The starting design is a 65-residue helical minibinder set against a DUF4116 domain-containing protein from Dialister micraerophilus. All structures and binding effects here are computed estimates that experiments would need to confirm.

Target: MNWNNKEEVLKEVKSSGHALIYASDRLKNDKEVVLEAIKSNGMALRFASERLRNNKEVVLEAVKCRCLSFEYASKFLRDDKDVVLEAVKSNGFVLDFASMRLRDDKDVILEVVKKDGELLALASERLRDDKDTVLEAVRINGVALKHASERLRRDKEVVLTAVRKHERALELARDCARDDKDIVLEAVKKDGELLALASERLRDDTEFISAVVRKDRRVLRYASERLRKLLEGKVNGKTENVK

Starting binder: KKKEEIKKIEIFWDAGDDLFEDYYSTGSSKEEFVEEALELFPKYVPDKFKDEFIKDFKKRLKLRR

Predicted complex (target, then binder):
């Protein structure tokens, strides 16, 4: 086998793309040889010359074949929006190889989070503080709230959206959200134990606790001691009489 | 001969890429990833390419942060 002979190397890489590792430096820099190897296995991009790992056509073909090959693209092409958008189509995690500039690109981040909201973690600080972006992420996965900025973890609309999707997102919110009747009610509707996370003020709010207990008497044990004693008789009678 | 070595390299790099994608995507522990990778090294890595693989492996270990 002559690894500097183009025809012999082309034949070999057609059946095994990783055979490109044995090719001479000249043939690792040959666009036709490298494209043929990539057709067989997109990860063969890692053995191509630096020049060809900086070639947009070559990298796009590799990434279409296997998105993980994006790791081996040049730094310049890992900053290319078209290449990044292609790479994240099948696996959003490859955004971690992209430039910081593209982690600050709202179009790119929206494409990534609509597939998996937890990937908000890969976005820039600016986009983790962008209400539209964060709302989209928590609509897909309420746990994404943990990656939002401190300001948005206090934002009623964001927290309510997250809790509606995943009630335990209340654990990820800030204290002001645990003092909010609407947010706490949404969480408690799905899991009464989450009343324990409510503020002391809400757990001692007669009107609020009475309303919650009417729907699920078991949550009374998470109310304040004062209300547990006050409402104990009403819960027992109400349980027997409510339909 | 050389064809058999090429098959071993194909198996090794494909398995390594699959292992990395699983580690990276699913939250497998760093210890699991290192342990599984170490099983692949002595079986499939020709001496000629060990430095290249070690470089690639170290880079990948850092990405899960």
């Amino acid at each position: 086998m002559n690894w500097n002979n183009k025809e012999e190397v082309l034949k070999e890489v057609k059946s095994s793309g990783h055979a490109l590792i044995y090719a001479s430096d000249r043939l690792k820099n040959d666009k036709e040889v490298v494209l043929e190897a990539i057709k067989s296995n997109g990860m063969a991009l890692r053995f191509a010359s630096e020049r060809l790992r900086n070639n947009k056509e070559v990298v796009l073909e590799a990434v279409k074949c296997r998105c993980l090959s994006f790791e081996y693209a040049s730094k310049f092409l890992r900053d290319d929006k078209d290449v990044v958008l292609e790479a994240v189509k099948s696996n959003g995690f490859v955004l971690d190889f992209a430039s910081m500039r593209l982690r600050d690109d709202k179009d790119v981040i929206l494409e990534v989070v609509k597939k998996d909201g937890e990937l908000l973690a890969l976005a820039s600080e600016r986009l983790r503080d962008d209400k539209d972006t964060v709302l989209e992420a928590v609509r897909i996965n309420g746990v994404a709230l943990k990656h939002a900025s401190e300001r948005l973890r206090r934002d009623k609309e964001v927290v309510l959206t997250a809790v509606r999707k995943h009630e335990r997102a209340l654990e990820l919110a800030r204290d002001c959200a645990r003092d909010d009747k609407d947010i706490v009610l949404e969480a408690v509707k799905k899991d009464g134990e989450l009343l324990a996370l409510a503020s002391e003020r809400l757990r001692d709010d007669t009107e609020f606790i009475s309303a919650v207990v009417r729907k699920d008497r078991r949550v009374l044990r998470y109310a304040s001691e004062r209300l547990r004693k006050l409402l104990e008789g009403k819960v027992n009678g109400k349980t027997e009489n409510v339909k | 001969k050389k064809k058999e070595e090429i098959k071993k390299i194909e198996i090794f790099w494909d398995a390594g890429d699959d292992l990395f994608e699983d580690y990276y995507s699913t939250g497998s522990s760093k210890e699991e990833f290192v342990e599984e990778a170490l099983e692949l090294f002595p079986k499939y890595v020709p001496d000629k390419f060990k430095d290249e693989f070690i470089k690639d492996f170290k880079k990948r270990l850092k990405l899960r942060r």

The binder's first helix runs along the target, from Trp3 and Tyr22, past His18, Arg46 and Arg66, to Leu68, Phe93, Asp96 and Phe97. Its third helix adds contacts with target Ile21, Tyr22, Glu71 and Tyr72. Each round compares a set of binder swaps with the reference, the best design so far.

## Round 1

Before we order I9L+D17N+R64S, would you expect it to hurt binding?

Result: Yes, predicted binding suffers, and the starting design remains the reference. Binder Ile9 rests on target Tyr22, and binder Asp17 pairs with target Arg46, a salt bridge that neutral asparagine cannot make. The variant cannot be placed reliably, so the cause stays open.

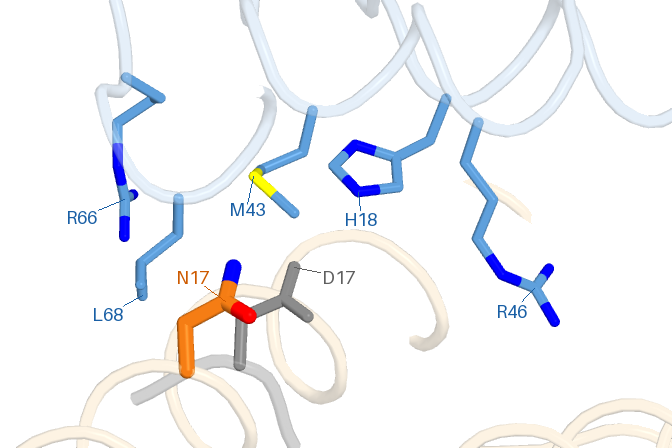
D17N near target Met43, Arg46 and Arg66, with the old side chain gray, the new one orange and target residues blue. These views use one predicted model apiece and draw its polar contacts as dashes; a bond that most other predictions lack is treated as absent in the text.

## Round 2

What happens to affinity with E5D+I6M+Y24F?

Result: Predicted affinity falls, with no dependable pose. Binder Glu5 and Tyr24 hydrogen-bond to target Tyr22 and Asp96 respectively, bonds that shorter aspartate and hydroxyl-free phenylalanine may forfeit. Methionine might also fit less snugly against target Trp3 and Ala19.

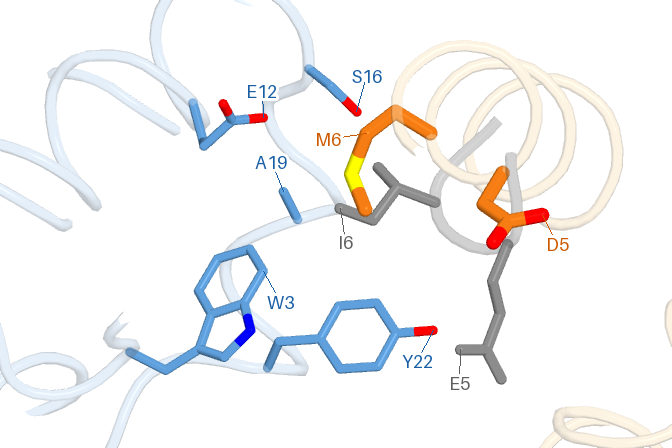
I6M and E5D beside target Trp3, Ala19 and Tyr22.

## Round 3

Does I9L+E21F+Y24R make the binder stick better?

Result: Yes, predicted binding improves, and this becomes the reference. Binder position 21 trades a salt bridge to target Arg66 for a ring nestled among target Leu68, Asn91, Phe93 and Val94, while binder Asp14 picks up Arg66. Binder Arg24 turns a hydrogen bond with target Asp96 into a salt bridge, and binder Leu9 only grazes the surface. Covering a greasy patch and pairing charges plausibly both help, though neither is isolated.

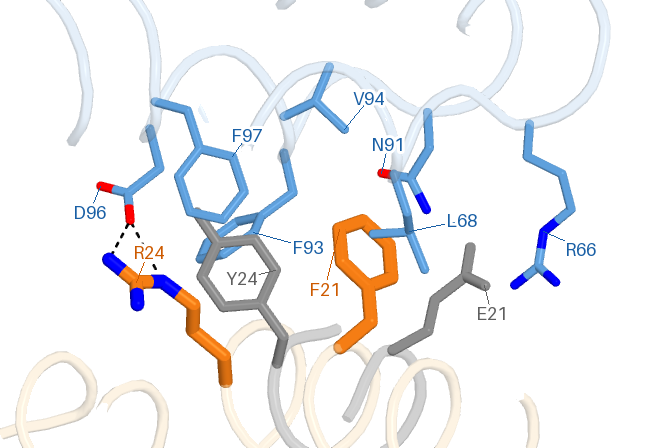
E21F and Y24R among target Leu68, Phe93, Val94 and Asp96.

## Round 4

What is the net effect of E10T+D14W+F21S?

Result: A large predicted loss, with the placement uncertain. Binder Glu10 and Asp14 tie into target Ser16, His18, Asn41 and Arg66. Removing both carboxylates along with the binder's Phe21 ring probably weakens polar and hydrophobic anchors together.

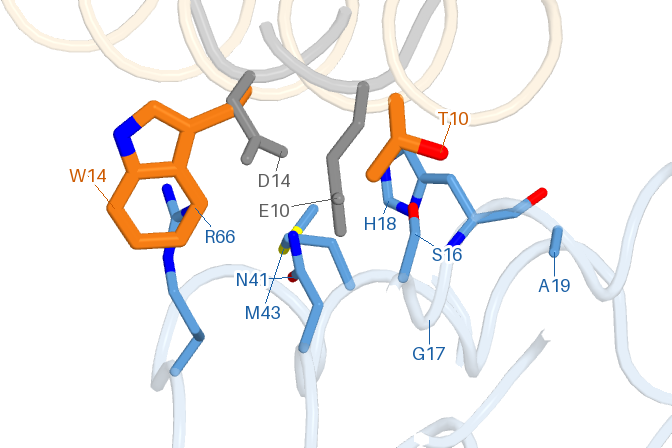
D14W and E10T, overlaid on the earlier pose, near target Ser16, His18, Asn41 and Arg66.

## Round 5

What affinity change do you expect from L19A+K48E?

Result: A steep predicted decrease, and no clear binding mode. Binder Lys48 lies against target Tyr22, where glutamate may sit less well. Binder Leu19 has no lasting target contact, so shrinking it might instead loosen the binder's own fold.

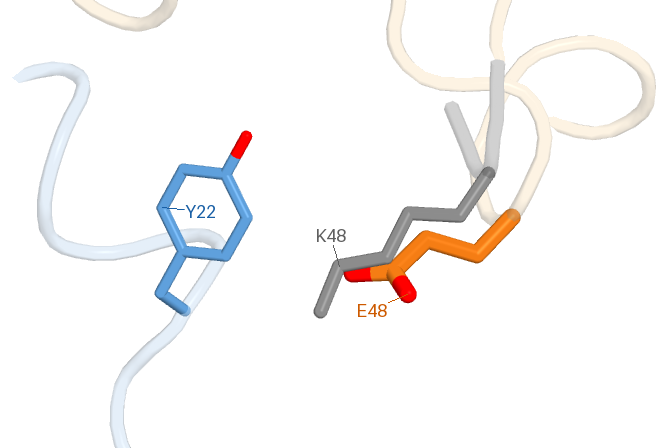
K48E beside target Tyr22.

## Round 6

Would D17E+F49H+D56E hurt binding?

Result: Yes, badly, in a prediction that settles on no firm pose. Binder Asp17 and Asp56 both pair with target Arg46, and glutamate keeps the charge but changes the reach. Histidine is also more polar than binder Phe49, perhaps a poorer cover for target Ile21 and Tyr22.

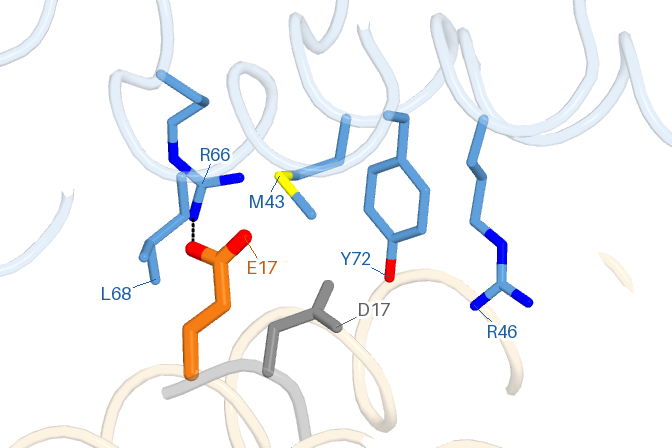
D17E near target Met43, Arg46 and Arg66.

## Round 7

What happens to affinity with E10H+W13D+D56M?

Result: Modelled affinity falls, and the binder shifts. Its Asp13 gains a salt bridge to target Arg46, but its Met56 drops the bonds to target Arg46 and Tyr72. Binder His10 touches target His18 without glutamate's hydrogen bonds to target Ser16 and Asn41. The new bonds apparently fail to repay the lost ones.

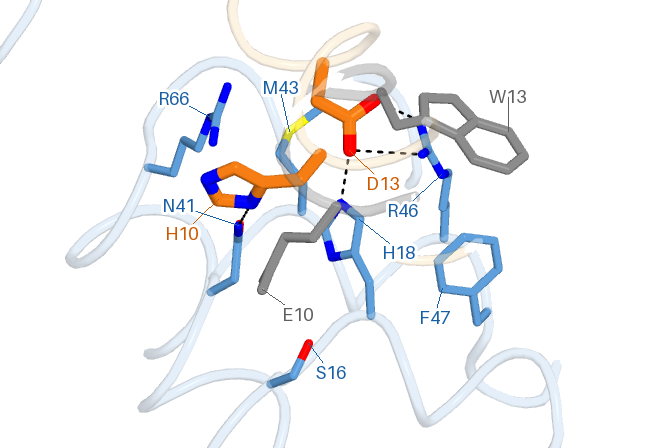
W13D and E10H near target Ser16, His18 and Arg46.

## Round 8

Does I6P+F21Y+D56M tighten the grip?

Result: No, computed binding is far worse, and the pose is unresolved. Proline may distort the first helix where binder Ile6 meets target Ala19 and Tyr22. Tyrosine brings a hydroxyl to the largely nonpolar site of binder Phe21, and methionine cannot pair with target Arg46.

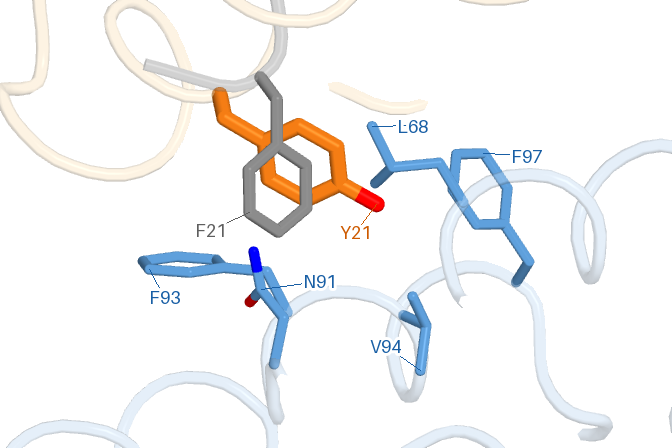
F21Y among target Leu68, Phe93 and Val94.

## Round 9

What is the net effect of F21M+K48M+F49N?

Result: A heavy predicted loss, without a trustworthy complex. The binder gives up rings over both the target's Leu68 and Phe93 patch and its Ile21 and Tyr22 patch, the latter also touched by binder Lys48. Flexible methionine and small, polar asparagine probably cover these surfaces less well.

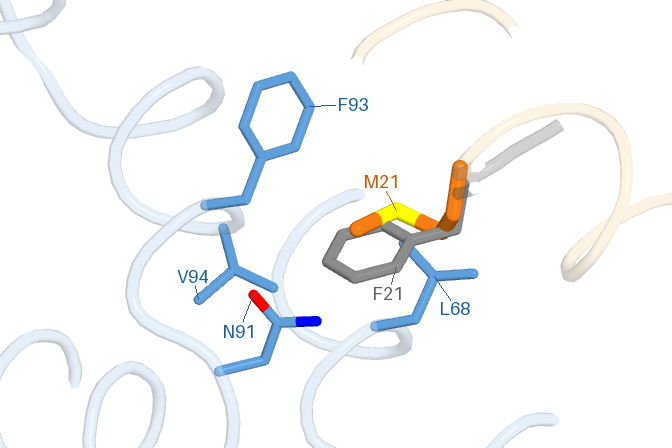
F21M beside target Leu68, Phe93 and Val94.

## Round 10

What affinity change should K2F+R24Y bring?

Result: A predicted decrease. Binder position 2 moves from target Tyr22 to target Met1 and Trp3. Binder Tyr24 lies on target Phe93 and Phe97 and hydrogen-bonds to target Asp96, but the salt bridge is gone, and binder Phe21 loses touch with Phe93. This suggests that charge suits position 24, though K2F may share the blame.

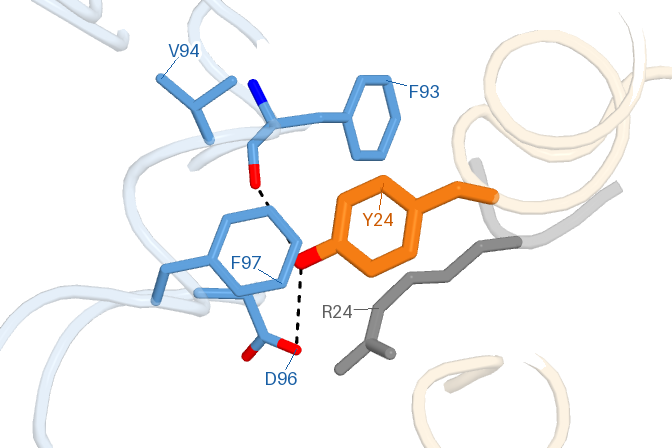
R24Y near target Phe93, Asp96 and Phe97.

## Round 11

Would ordering K3R+I6L+R24V cost us binding?

Result: Yes, predicted binding drops sharply, and the docking is unreliable. Valine cannot replace the salt bridge from binder Arg24 to target Asp96, and leucine reshapes the contact with target Trp3, Ala19 and Tyr22. Binder Lys3, which only brushes target Glu12, seems a lesser suspect.

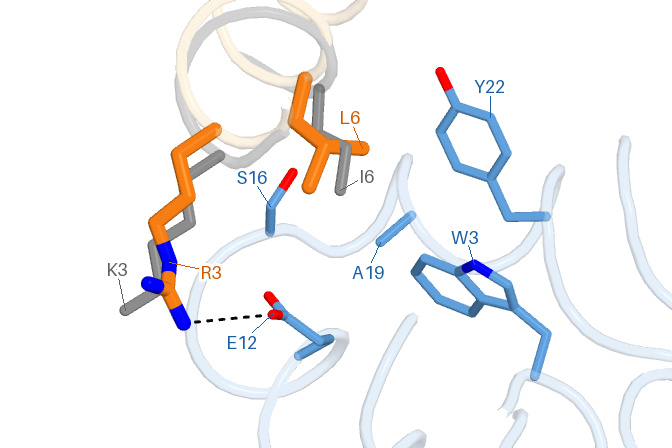
I6L and K3R near target Trp3, Glu12 and Tyr22.

## Round 12

What happens to affinity with K2I+G16A+D17N?

Result: Predicted affinity rises, giving a new reference. Binder Ile2 adds nonpolar contact with target Trp3 while keeping Tyr22. Binder Asn17 leaves target Met43 and Arg46 for Leu68, so that salt bridge appears dispensable here. Binder Ala16 has no steady partner but may stabilize the helix better than glycine.

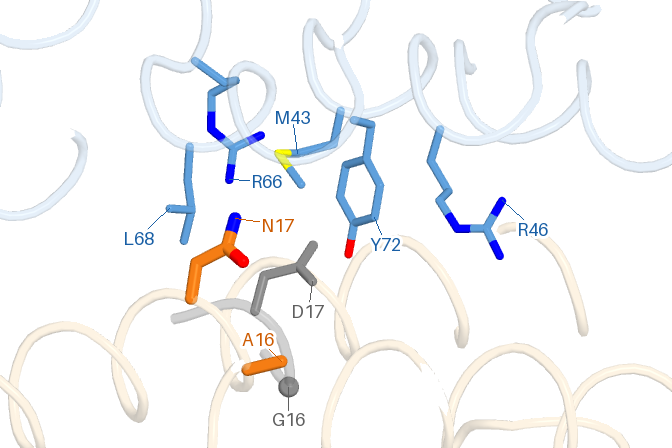
D17N and G16A near target Met43, Arg46 and Leu68.

## Round 13

Does F21L+P46F+F53R make the binder hold better?

Result: No, modelled binding is much worse, with no convincing placement. Leucine offers a smaller face to the target's Phe93 patch. Arginine replaces binder Phe53 on target Phe47, where nearby target Arg46 might repel it, and losing binder Pro46 could disturb its loop.

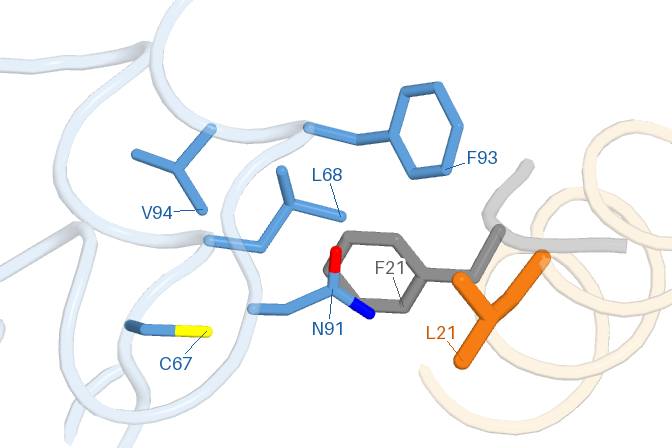
F21L, superimposed on the earlier pose, among target Leu68, Phe93 and Val94.

## Round 14

What is the net effect of F20Y+K30E?

Result: A predicted gain, and the reference advances. Binder Tyr20 keeps the ring contacts with target Leu68 and Phe97 and adds a hydrogen bond to target Asp96. That hydroxyl is the likelier contributor, since binder position 30 stays clear of the interface, although a charge effect remains possible.

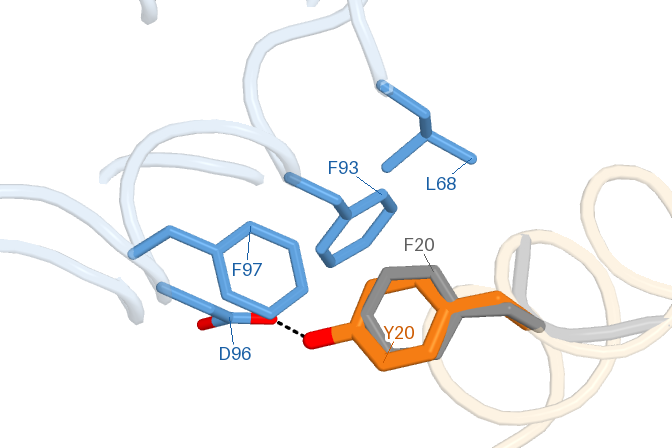
F20Y beside target Leu68, Asp96 and Phe97.

## Round 15

What affinity change do you expect from F12H+T26G+L63A?

Result: A large predicted decrease, leaving the pose in doubt. None of these binder residues steadily touches the target in the reference, so contacts offer no explanation. The binder's own fold may be weakened.

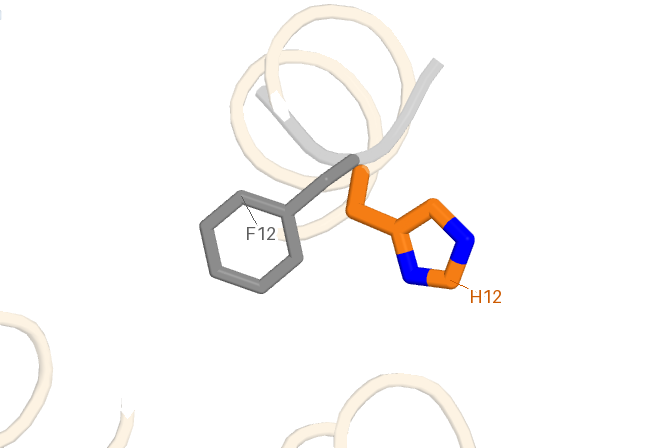
F12H overlaid on the earlier pose, with no target residue close enough to draw.

## Round 16

Should we expect R24K+F53W+R60A to hurt binding?

Result: Yes, severely, and the predicted placement is unreliable. Lysine keeps the charge facing target Asp96 but lacks arginine's flat end to lay against target Phe93. Tryptophan may crowd target Ile21, Arg46 and Phe47, while alanine cannot match binder Arg60 in reaching target Glu71 and Tyr72.

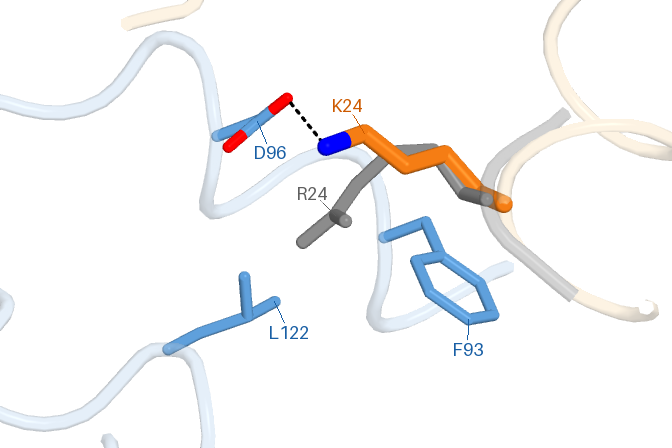
R24K near target Phe93 and Asp96.

## Round 17

What happens to affinity with D14E+F21P+F53L?

Result: Computed affinity falls steeply, with no settled pose. Proline removes the binder's Phe21 ring and probably kinks the helix. Leucine takes another ring off target Phe47, and longer glutamate may misalign the salt bridge to target Arg66.

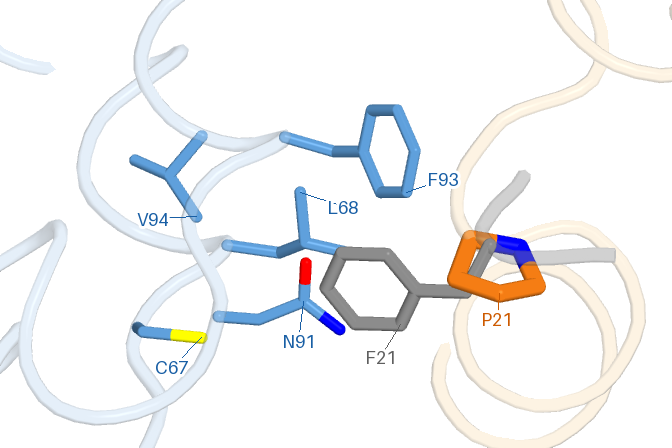
F21P, placed on the earlier pose, among target Leu68, Phe93 and Val94.

## Round 18

Does W13S+E35R+R64S make the binder stick better?

Result: Yes, predicted binding improves, and this becomes the reference. That is surprising, because binder position 13 gives up target Met43, Arg46 and Tyr72, keeping only His18, and binder position 64 loses its salt bridge to target Glu71. Binder Arg35 has no steady contact. Binder Glu10 gains hydrogen bonds to the backbone of target Gly17 and His18, so a small, neutral serine may let the helix settle better, but the contacts explain this only partly.

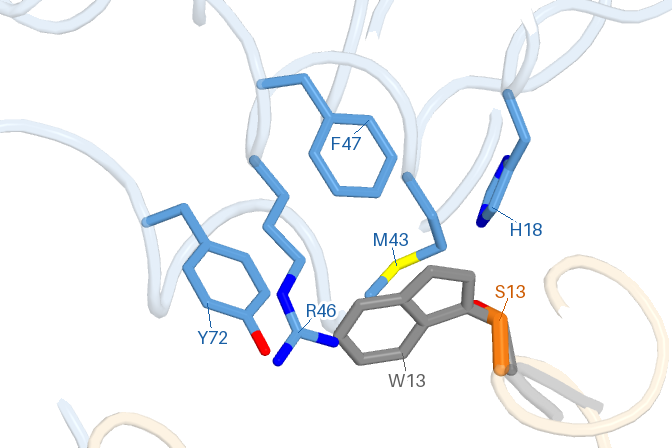
W13S near target His18, Met43, Arg46 and Tyr72.

## What this target wants

The round 18 design is the best overall, with a confidently modelled interface and far better predicted binding than the start. It carries K2I+I9L+W13S+G16A+D17N+F20Y+E21F+Y24R+K30E+E35R+R64S. That includes every swap from round 1, so a losing combination does not condemn its members.

Final binder: KIKEEIKKLEIFSDAANDLYFDYRSTGSSEEEFVREALELFPKYVPDKFKDEFIKDFKKRLKLSR

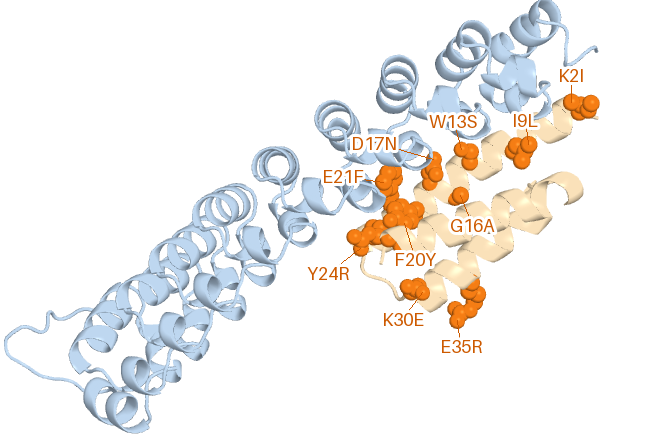
The final complex, with the target pale blue, the binder pale orange and side chains that differ from the start as orange spheres.

The predictions favor covering two hydrophobic regions. Binder Tyr20 and Phe21 sit on the target's Leu68, Phe93, Val94 and Phe97 patch. Binder Ile2, Ile6, Leu9, Phe49 and Phe53 cover the stretch around target Trp3, Ile21, Tyr22 and Phe47.

They also favor well-placed polar partners: binder Glu10 for target Ser16 and the neighboring backbone, Asp14 for target Arg66, Tyr20 and Arg24 for target Asp96, Asp56 for target Arg46, and Arg60 for target Glu71. Small, neutral side chains serve at binder positions 13 and 17.

Because swaps come in groups, the cautions are tentative. The predictions discourage replacing binder Phe21, Phe49, Phe53, Ile6 or Arg24, altering the acids at positions 10, 14 and 56, putting proline in the first helix, and trimming hydrophobic residues that may support the binder's fold.